The target is holo-[acyl-carrier-protein] synthase from Bacillota.

Target sequence: MYKIGVDMTTVSRIEKSSEKPNFLAHVFTQRELDAFYHRDKPKFASLAANFAAKEAFSKALGTGIRAFGFNDVEILRDELGAPYFNFYGKAAEIVSLGGYSAQVSLSHEGDTAIAMVLLEKTKNIINL

Starting nanobody binder, numbered sequentially along its chain: EVQLVESGGGLVQAGGSLRLSCVASGITSRLLAMAWYRQPPGNERDWVATILIRETIYADSVKGRFTVSRDNAKNTLYLQMNSLEPEDTATYYCWDQRRNIWGQGTLVTVSS

Predicted structure:
């Protein structure tokens, strides 16, 4: 069975929020921050897309964002630039118990970033 | 094309031990989120353990008895099963969570 979540956020809103102490460290893993800097400045479009992906993931699960920390959900890019998830802590437990495989697609245009998450629950496939 | 092949299953008496292997082929990047699941006869597949970048997590029923490890040089995931009980009888599967790829499984039978 499949579940879908979608979320949009504004790049400028993420940039403004980053002016608050510890916002970036509370929302993004160190690996996300390390991956999305250009000349010591955060790539806010990429970070906004990652933020939207964390929200879209929580929507797809139906748990709301408070079921796990933002840093329990990490989005990186592979060698072709395609986004993928890593899970930690409570998010990893939920994904493991549920048997979920997660796919994500990101887009950004102007000041808007969007993420779509597809969850596939694979528990029933082996029974066929 | 990525393939996972489990091995090491068999018949063992209660209290015994087994070590399962899962060999990944066709992988061009490191194995990251990998898991073991098991399907008892006539039942749904149950989660056993997941190995992640920074942690390994276990189902409550196997904590302290089962250990997951990996050898990145051989692209191999291991499941060490100790203090086996008849309730551990199942087909054991490895899973690549990111790619949603399953092995074909290896049968473990624990007799009383």
């Amino acid at each position: 069975m499949y579940k879908i979540g979608v979320d949009m956020t504004t790049v400028s809103r993420i940039e403004k929020s980053s002016e608050k102490p510890n916002f970036l460290a509370h929302v993004f893993t160190q690996r996300e921050l390390d991956a999305f800097y250009h000349r010591d400045k955060p790539k806010f479009a990429s970070l906004a897309a990652n933020f939207a992906a964390k929200e879209a993931f929580s929507k797809a699960l139906g748990t709301g964002i408070r079921a796990f920390g933002f840093n329990d959900v990490e989005i990186l890019r592979d060698e072709l630039g395609a986004p993928y998830f890593n899970f930690y802590g409570k998010a990893a437990e939920i994904v493991s118990l549920g048997g979920y495989s997660a796919q994500v697609s990101l887009s950004h245009e102007g000041d808007t970033a969007i993420a779509m998450v597809l969850l596939e629950k694979t528990k029933n496939i082996i029974n066929l | 094309e990525v393939q996972l092949v489990e091995s090491g299953g068999g018949l063992v008496q209660a209290g015994g031990s087994l070590r399962l292997s899962c060999v990944a082929s066709g992988i061009t990047s490191r194995l990251l989120a990998m898991a073991w699941y098991r399907q008892p006869p006539g039942n749904e597949r149950d989660w056993v353990a997941t190995i992640l970048i920074r942690e390994t997590i276990y189902a409550d029923s196997v904590k302290g008895r089962f250990t997951v490890s990996r050898d990145n040089a051989k692209n191999t995931l291991y499941l060490q099963m100790n203090s086996l009980e008849p309730e551990d009888t199942a087909t054991y599967y490895c899973w690549d969570q990111r790619r949603n790829i399953w092995g074909q499984g290896t049968l473990v039978t624990v007799s009383s």

All structures and binding effects here are computed, not measured.

Q: Binder L52, in CDR2, grazes target F87 and A92. Neighboring E55 hydrogen-bonds to the target's G89 backbone, while N100, in CDR3, meets target S101 and hydrogen-bonds to E120. True or false: L52V, E55I and N100Q together would boost predicted affinity.

A: False; predicted affinity drops sharply, and no reliable binding arrangement emerges. Isoleucine cannot make glutamate's side-chain hydrogen bond, but this variant cannot separate the changes.

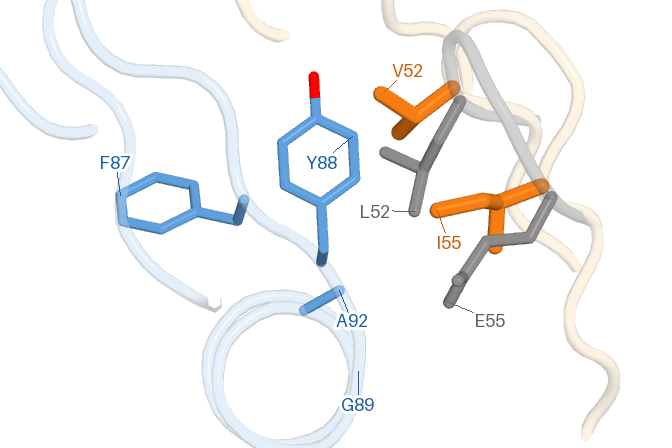
L52V and E55I, overlaid on the earlier pose near target F87, G89 and A92, with old side chains gray, new ones orange and target residues blue. Only one of the repeated predictions is pictured each time, with dashes for its possible hydrogen bonds; the text follows the consensus of the predictions, so the two can differ.

Q: Binder I57 rests against target A92 and E93. In CDR3, W95 covers target G99, Y100 and S101, and Q97 touches V95 and bonds through its backbone to S101. What happens to predicted affinity with I57L, W95N and Q97V?

A: It falls, and the pose becomes uncertain. Losing tryptophan's broad ring is one plausible cause.

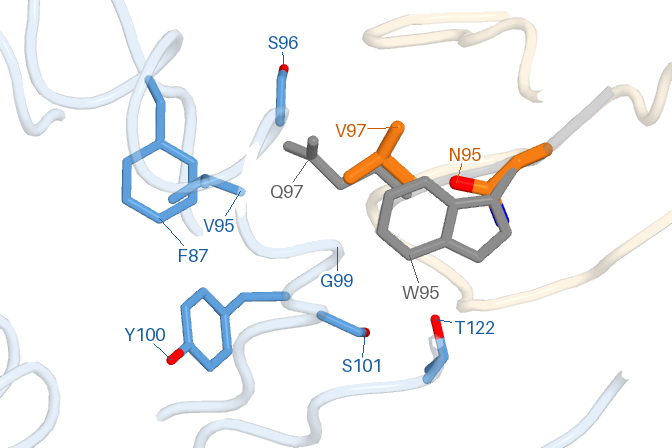
Q97V and W95N, overlaid on the earlier pose near target V95, G99, Y100 and S101.

Q: Binder L32, in CDR1, only brushes target Y84 and N86. Does L32G gain or lose predicted affinity against the current lead?

A: Neither, so the starting design stays. Glycine still grazes target N86, and leucine apparently contributes little.

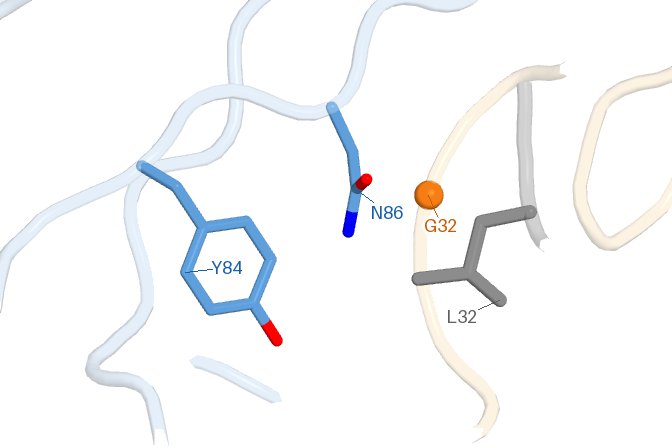
L32G beside target Y84 and N86.

Q: Binder L32 and L52 touch the target lightly, while I57 lies against its A92 and E93. True or false: combining L32F, L52I and I57V would raise predicted affinity.

A: False; it plunges, leaving no dependable pose. All three positions stay hydrophobic, so shape may matter, though the culprit is unknown.

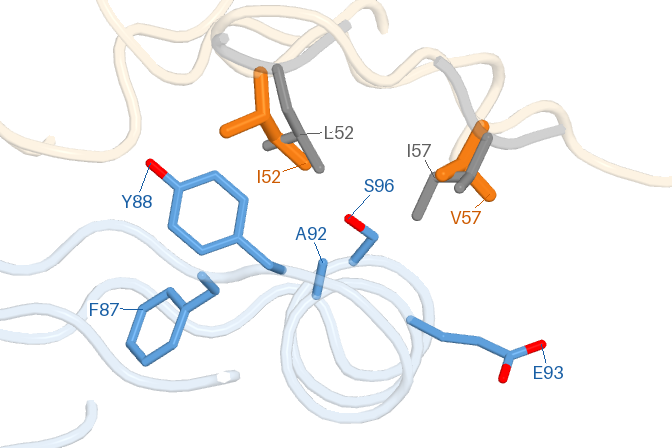
L52I and I57V near target F87, A92 and E93.

Q: Binder I53, in CDR2, skims target R31, N86 and Y88. What does I53V do to predicted affinity?

A: It holds steady, and the change is not kept. Valine settles against target R31, perhaps making up for the faint contacts it loses.

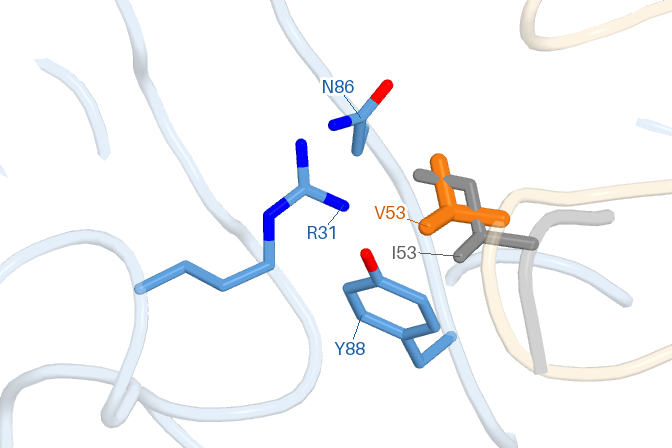
I53V among target R31, N86 and Y88.

Q: Does L32R, replacing the binder leucine that brushes target Y84 and N86, gain or lose predicted affinity?

A: Neither; the current lead stands. Arginine lies against target Y84 and hydrogen-bonds to it, but also approaches the positive target R31. Repulsion may cancel the benefit.

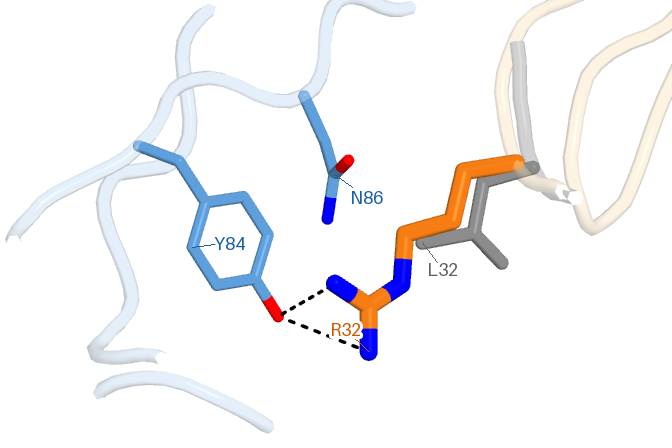
L32R beside target Y84 and N86.

Q: Binder R54, in CDR2, makes glancing contact with target Y88. True or false: R54L would boost predicted affinity.

A: True, it goes up, and this variant becomes the current lead. Leucine nestles against target R31. An uncharged side chain probably suits that arginine's neighborhood better than another positive charge.

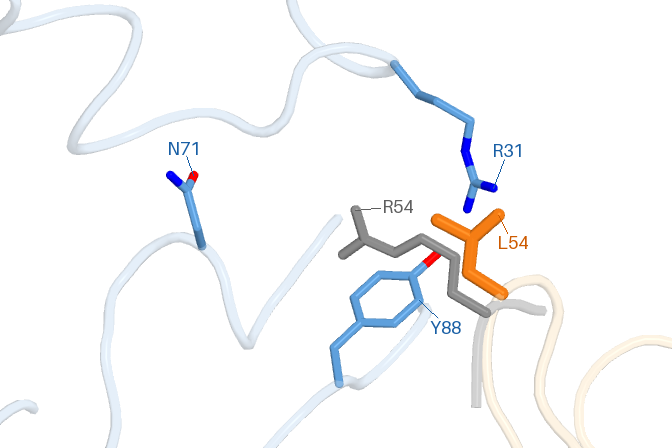
R54L near target R31, N71 and Y88.

Q: Binder A33, in CDR1, has no lasting target contact. What happens to predicted affinity when A33M is introduced?

A: It stays about level, so A33 remains. Methionine reaches target F85, N86 and F87, binder I53 meets target N86, and binder Q97 bonds to the target's Y100 backbone. Why these additions bring no clear gain is unexplained.

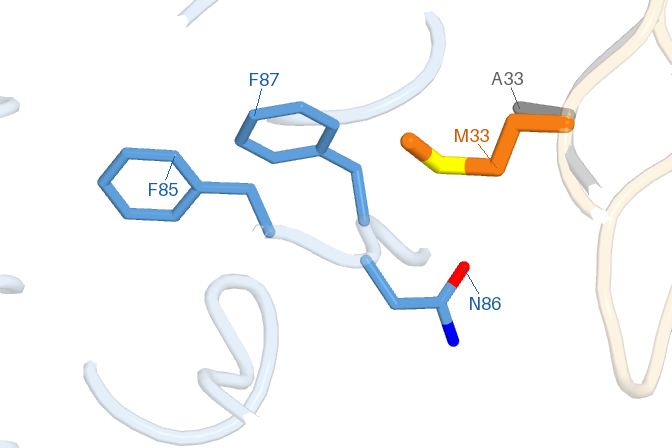
A33M beside target F85, N86 and F87.

Q: Binder N100 sits against target S101 and hydrogen-bonds to E120. Does N100Q alone gain or lose predicted affinity?

A: It loses heavily, and no trustworthy pose is found. Glutamine carries the same amide one carbon farther out, suggesting that reach is critical here. This change could also account for the first variant's loss.

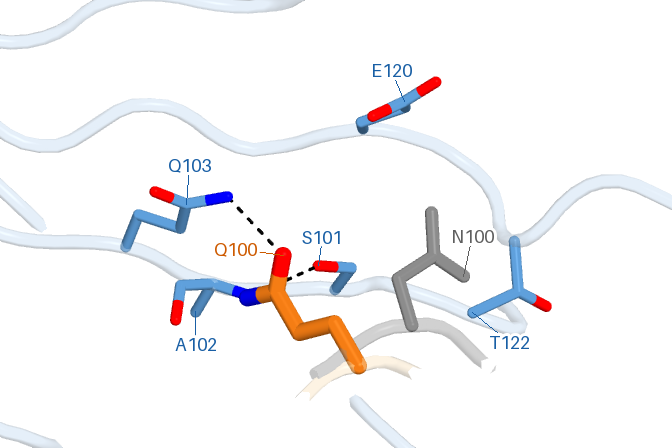
N100Q near target S101, Q103 and E120.

Q: Binder S29, in CDR1, makes no steady contact, L54 touches target R31, and E55 meets target Y88 and bonds to the G89 backbone. True or false: S29F, L54R and E55K would improve predicted affinity.

A: False; it drops steeply, and the binder's placement is uncertain. The variant undoes R54L and reverses a neighboring charge, possibly putting too much positive charge near target R31.

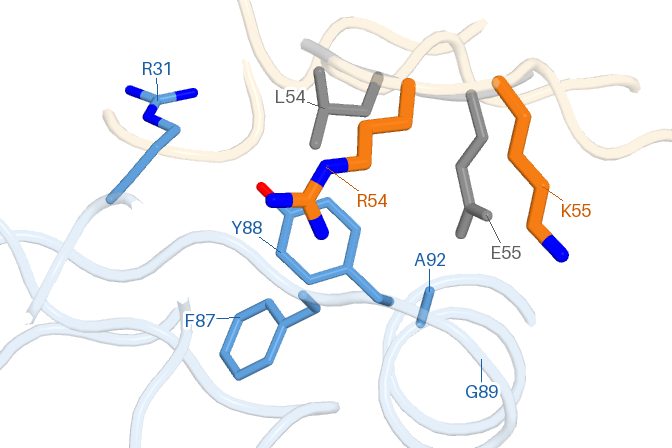
E55K and L54R near target R31, Y88 and G89.

Q: Binder W95 covers target G99 through S101, and N100 bonds to target E120. Binder R98 forms a salt bridge with target D78, leans on Y84 and bonds through its backbone to Q103. What happens to predicted affinity with W95F, R98H and N100W?

A: It falls a long way, with no convincing pose. A smaller ring, a mostly uncharged histidine and a bulky replacement for asparagine could each disrupt CDR3's fit.

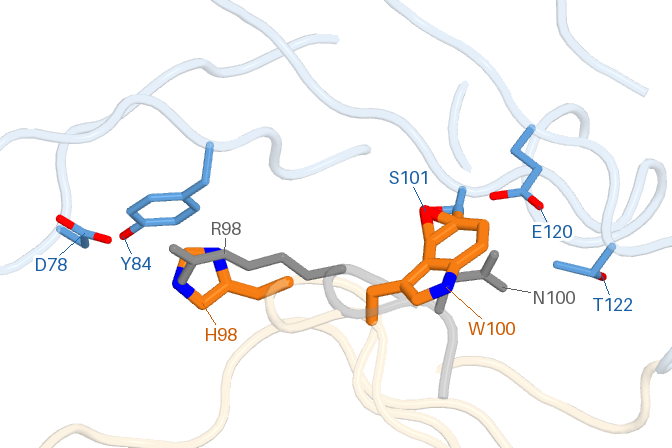
R98H and N100W near target D78, Y84, S101 and E120.

Q: In the binder's CDR1, R30 and A33 lack steady contacts, while L32 now rests on target Y84. Do R30K, L32K and A33M together gain or lose predicted affinity?

A: They gain, and all three enter the current lead. M33 meets target F87, though neither lysine makes a lasting contact. Binder R45 engages target T122, and binder L52 presses on target A92. Meanwhile, binder L54, E55 and R98 lose their links to target R31, G89 and D78, respectively. This mixed exchange does not explain the gain, and A33M alone was neutral.

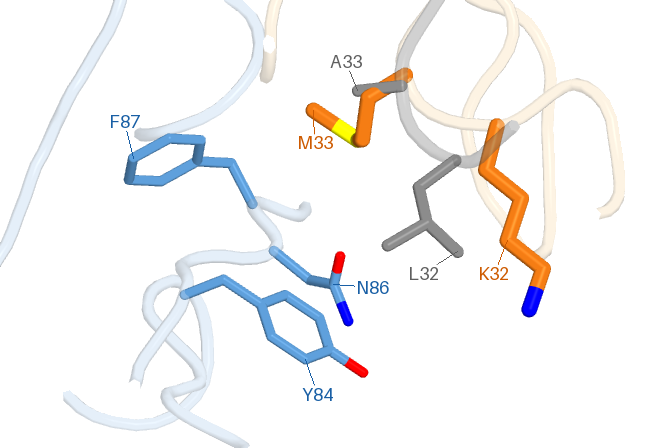
L32K and A33M near target Y84, N86 and F87.

Q: Binder L52 now presses on target A92. True or false: L52G would boost predicted affinity.

A: True, it rises greatly, making this the current lead. Glycine only grazes target N86, but binder M33 now reaches target A92, and binder K32 lies against target Y84 and forms a salt bridge with E79. Binder R45 lets go of target T122, and binder I53 of target Y88. Removing the side chain may make room for methionine and let the loops settle.

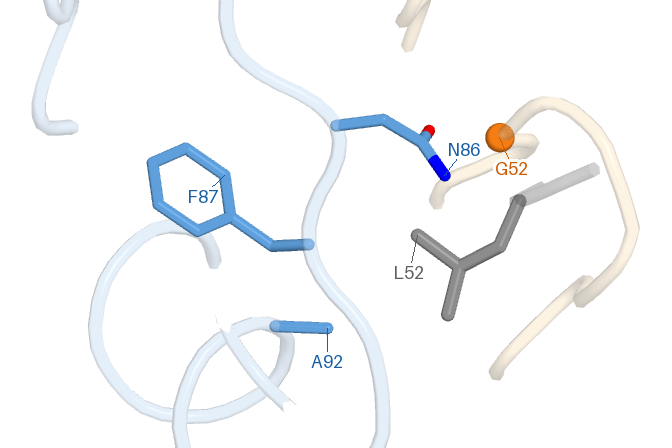
L52G near target N86, F87 and A92.

Q: Binder G52 lightly touches target N86. What happens to predicted affinity with G52R?

A: It collapses, and no credible pose remains. A long, charged side chain probably crowds the space that glycine frees.

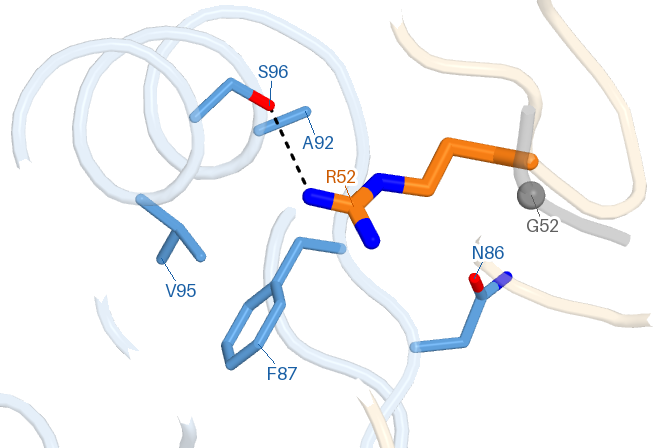
G52R near target N86, F87, A92 and V95.

Q: Binder I53 now contacts target R31, Y84 and N86, with a backbone hydrogen bond to N86. Does I53V gain or lose predicted affinity in this setting?

A: Neither, and isoleucine stays. Valine keeps only the contact with target R31, while binder Q39 loses touch with target I126. The other contacts may matter less than they appear to.

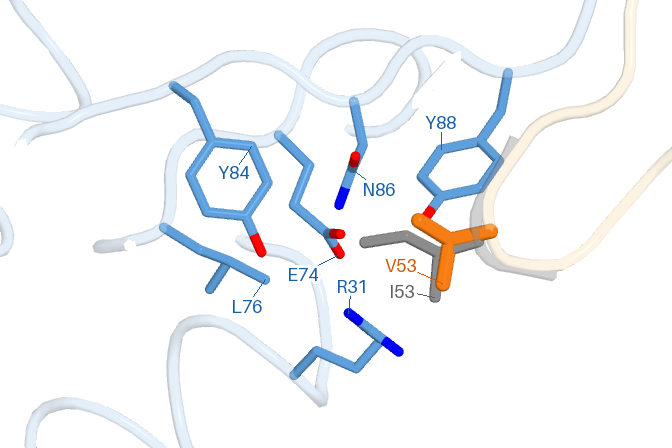
I53V near target R31, Y84 and N86.

Q: Binder T28, in CDR1, grazes target L80. Binder K32 pairs with target E79 and touches Y84, while binder N100 meets target S101 and bonds to E120. True or false: T28L, K32R and N100E would raise predicted affinity.

A: False; it drops sharply. L28 makes no steady contact, and R32 bonds to target Y84 but lacks the salt bridge. E100 hydrogen-bonds to target S101 and Q103, yet sits close to the negative E120. Binder I53 also loses its contacts. Charge repulsion is a likely contributor, although no change is isolated.

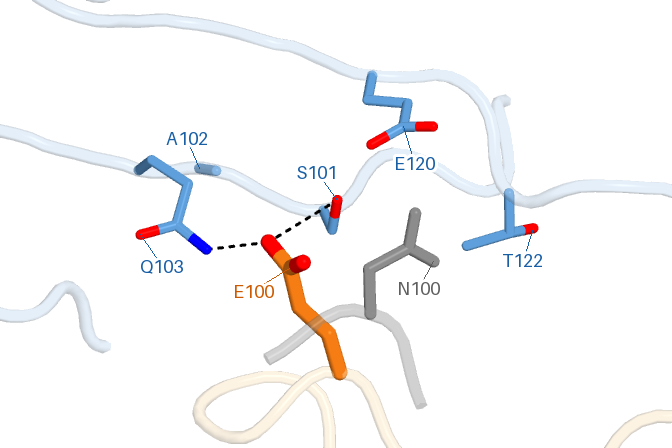
N100E near target S101, Q103 and E120.

The best design carries R30K, L32K, A33M, L52G and R54L, and is predicted to bind far better than the start.

Final sequence: EVQLVESGGGLVQAGGSLRLSCVASGITSKLKMMAWYRQPPGNERDWVATIGILETIYADSVKGRFTVSRDNAKNTLYLQMNSLEPEDTATYYCWDQRRNIWGQGTLVTVSS

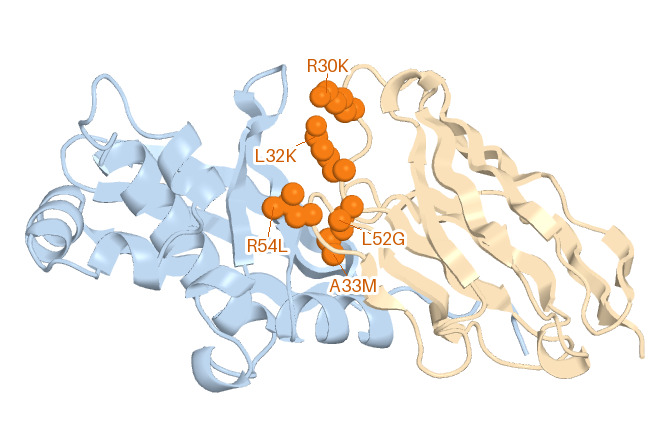
The whole final complex, with the target pale blue, the binder pale orange and side chains that differ from the start as orange spheres.

The predictions favor keeping the binder's CDR3 intact: a broad W95 ring over target G99 through S101, Q97 bonding to the target backbone, a positive R98 by target D78, and a short, neutral N100 bonding to target E120. Of these, only position 100 is tested alone. The framework supplies untested support, with binder Y37 and W47 at target S96, and binder Q39, R45 and W102 along target T122 through I126.

In the other loops, the predictions favor glycine at binder position 52, alongside a flexible, hydrophobic M33 reaching target F87 and A92, and a positive K32 near target E79. Uncharged, hydrophobic side chains at binder positions 53 and 54 suit target R31. Binder T50 and E55 keep their hydrogen bonds to target S96 and G89, and binder I57 covers target A92 and E93. The predictions argue against bulk at binder position 52, a longer side chain at 100, and like charges beside target R31 or E120.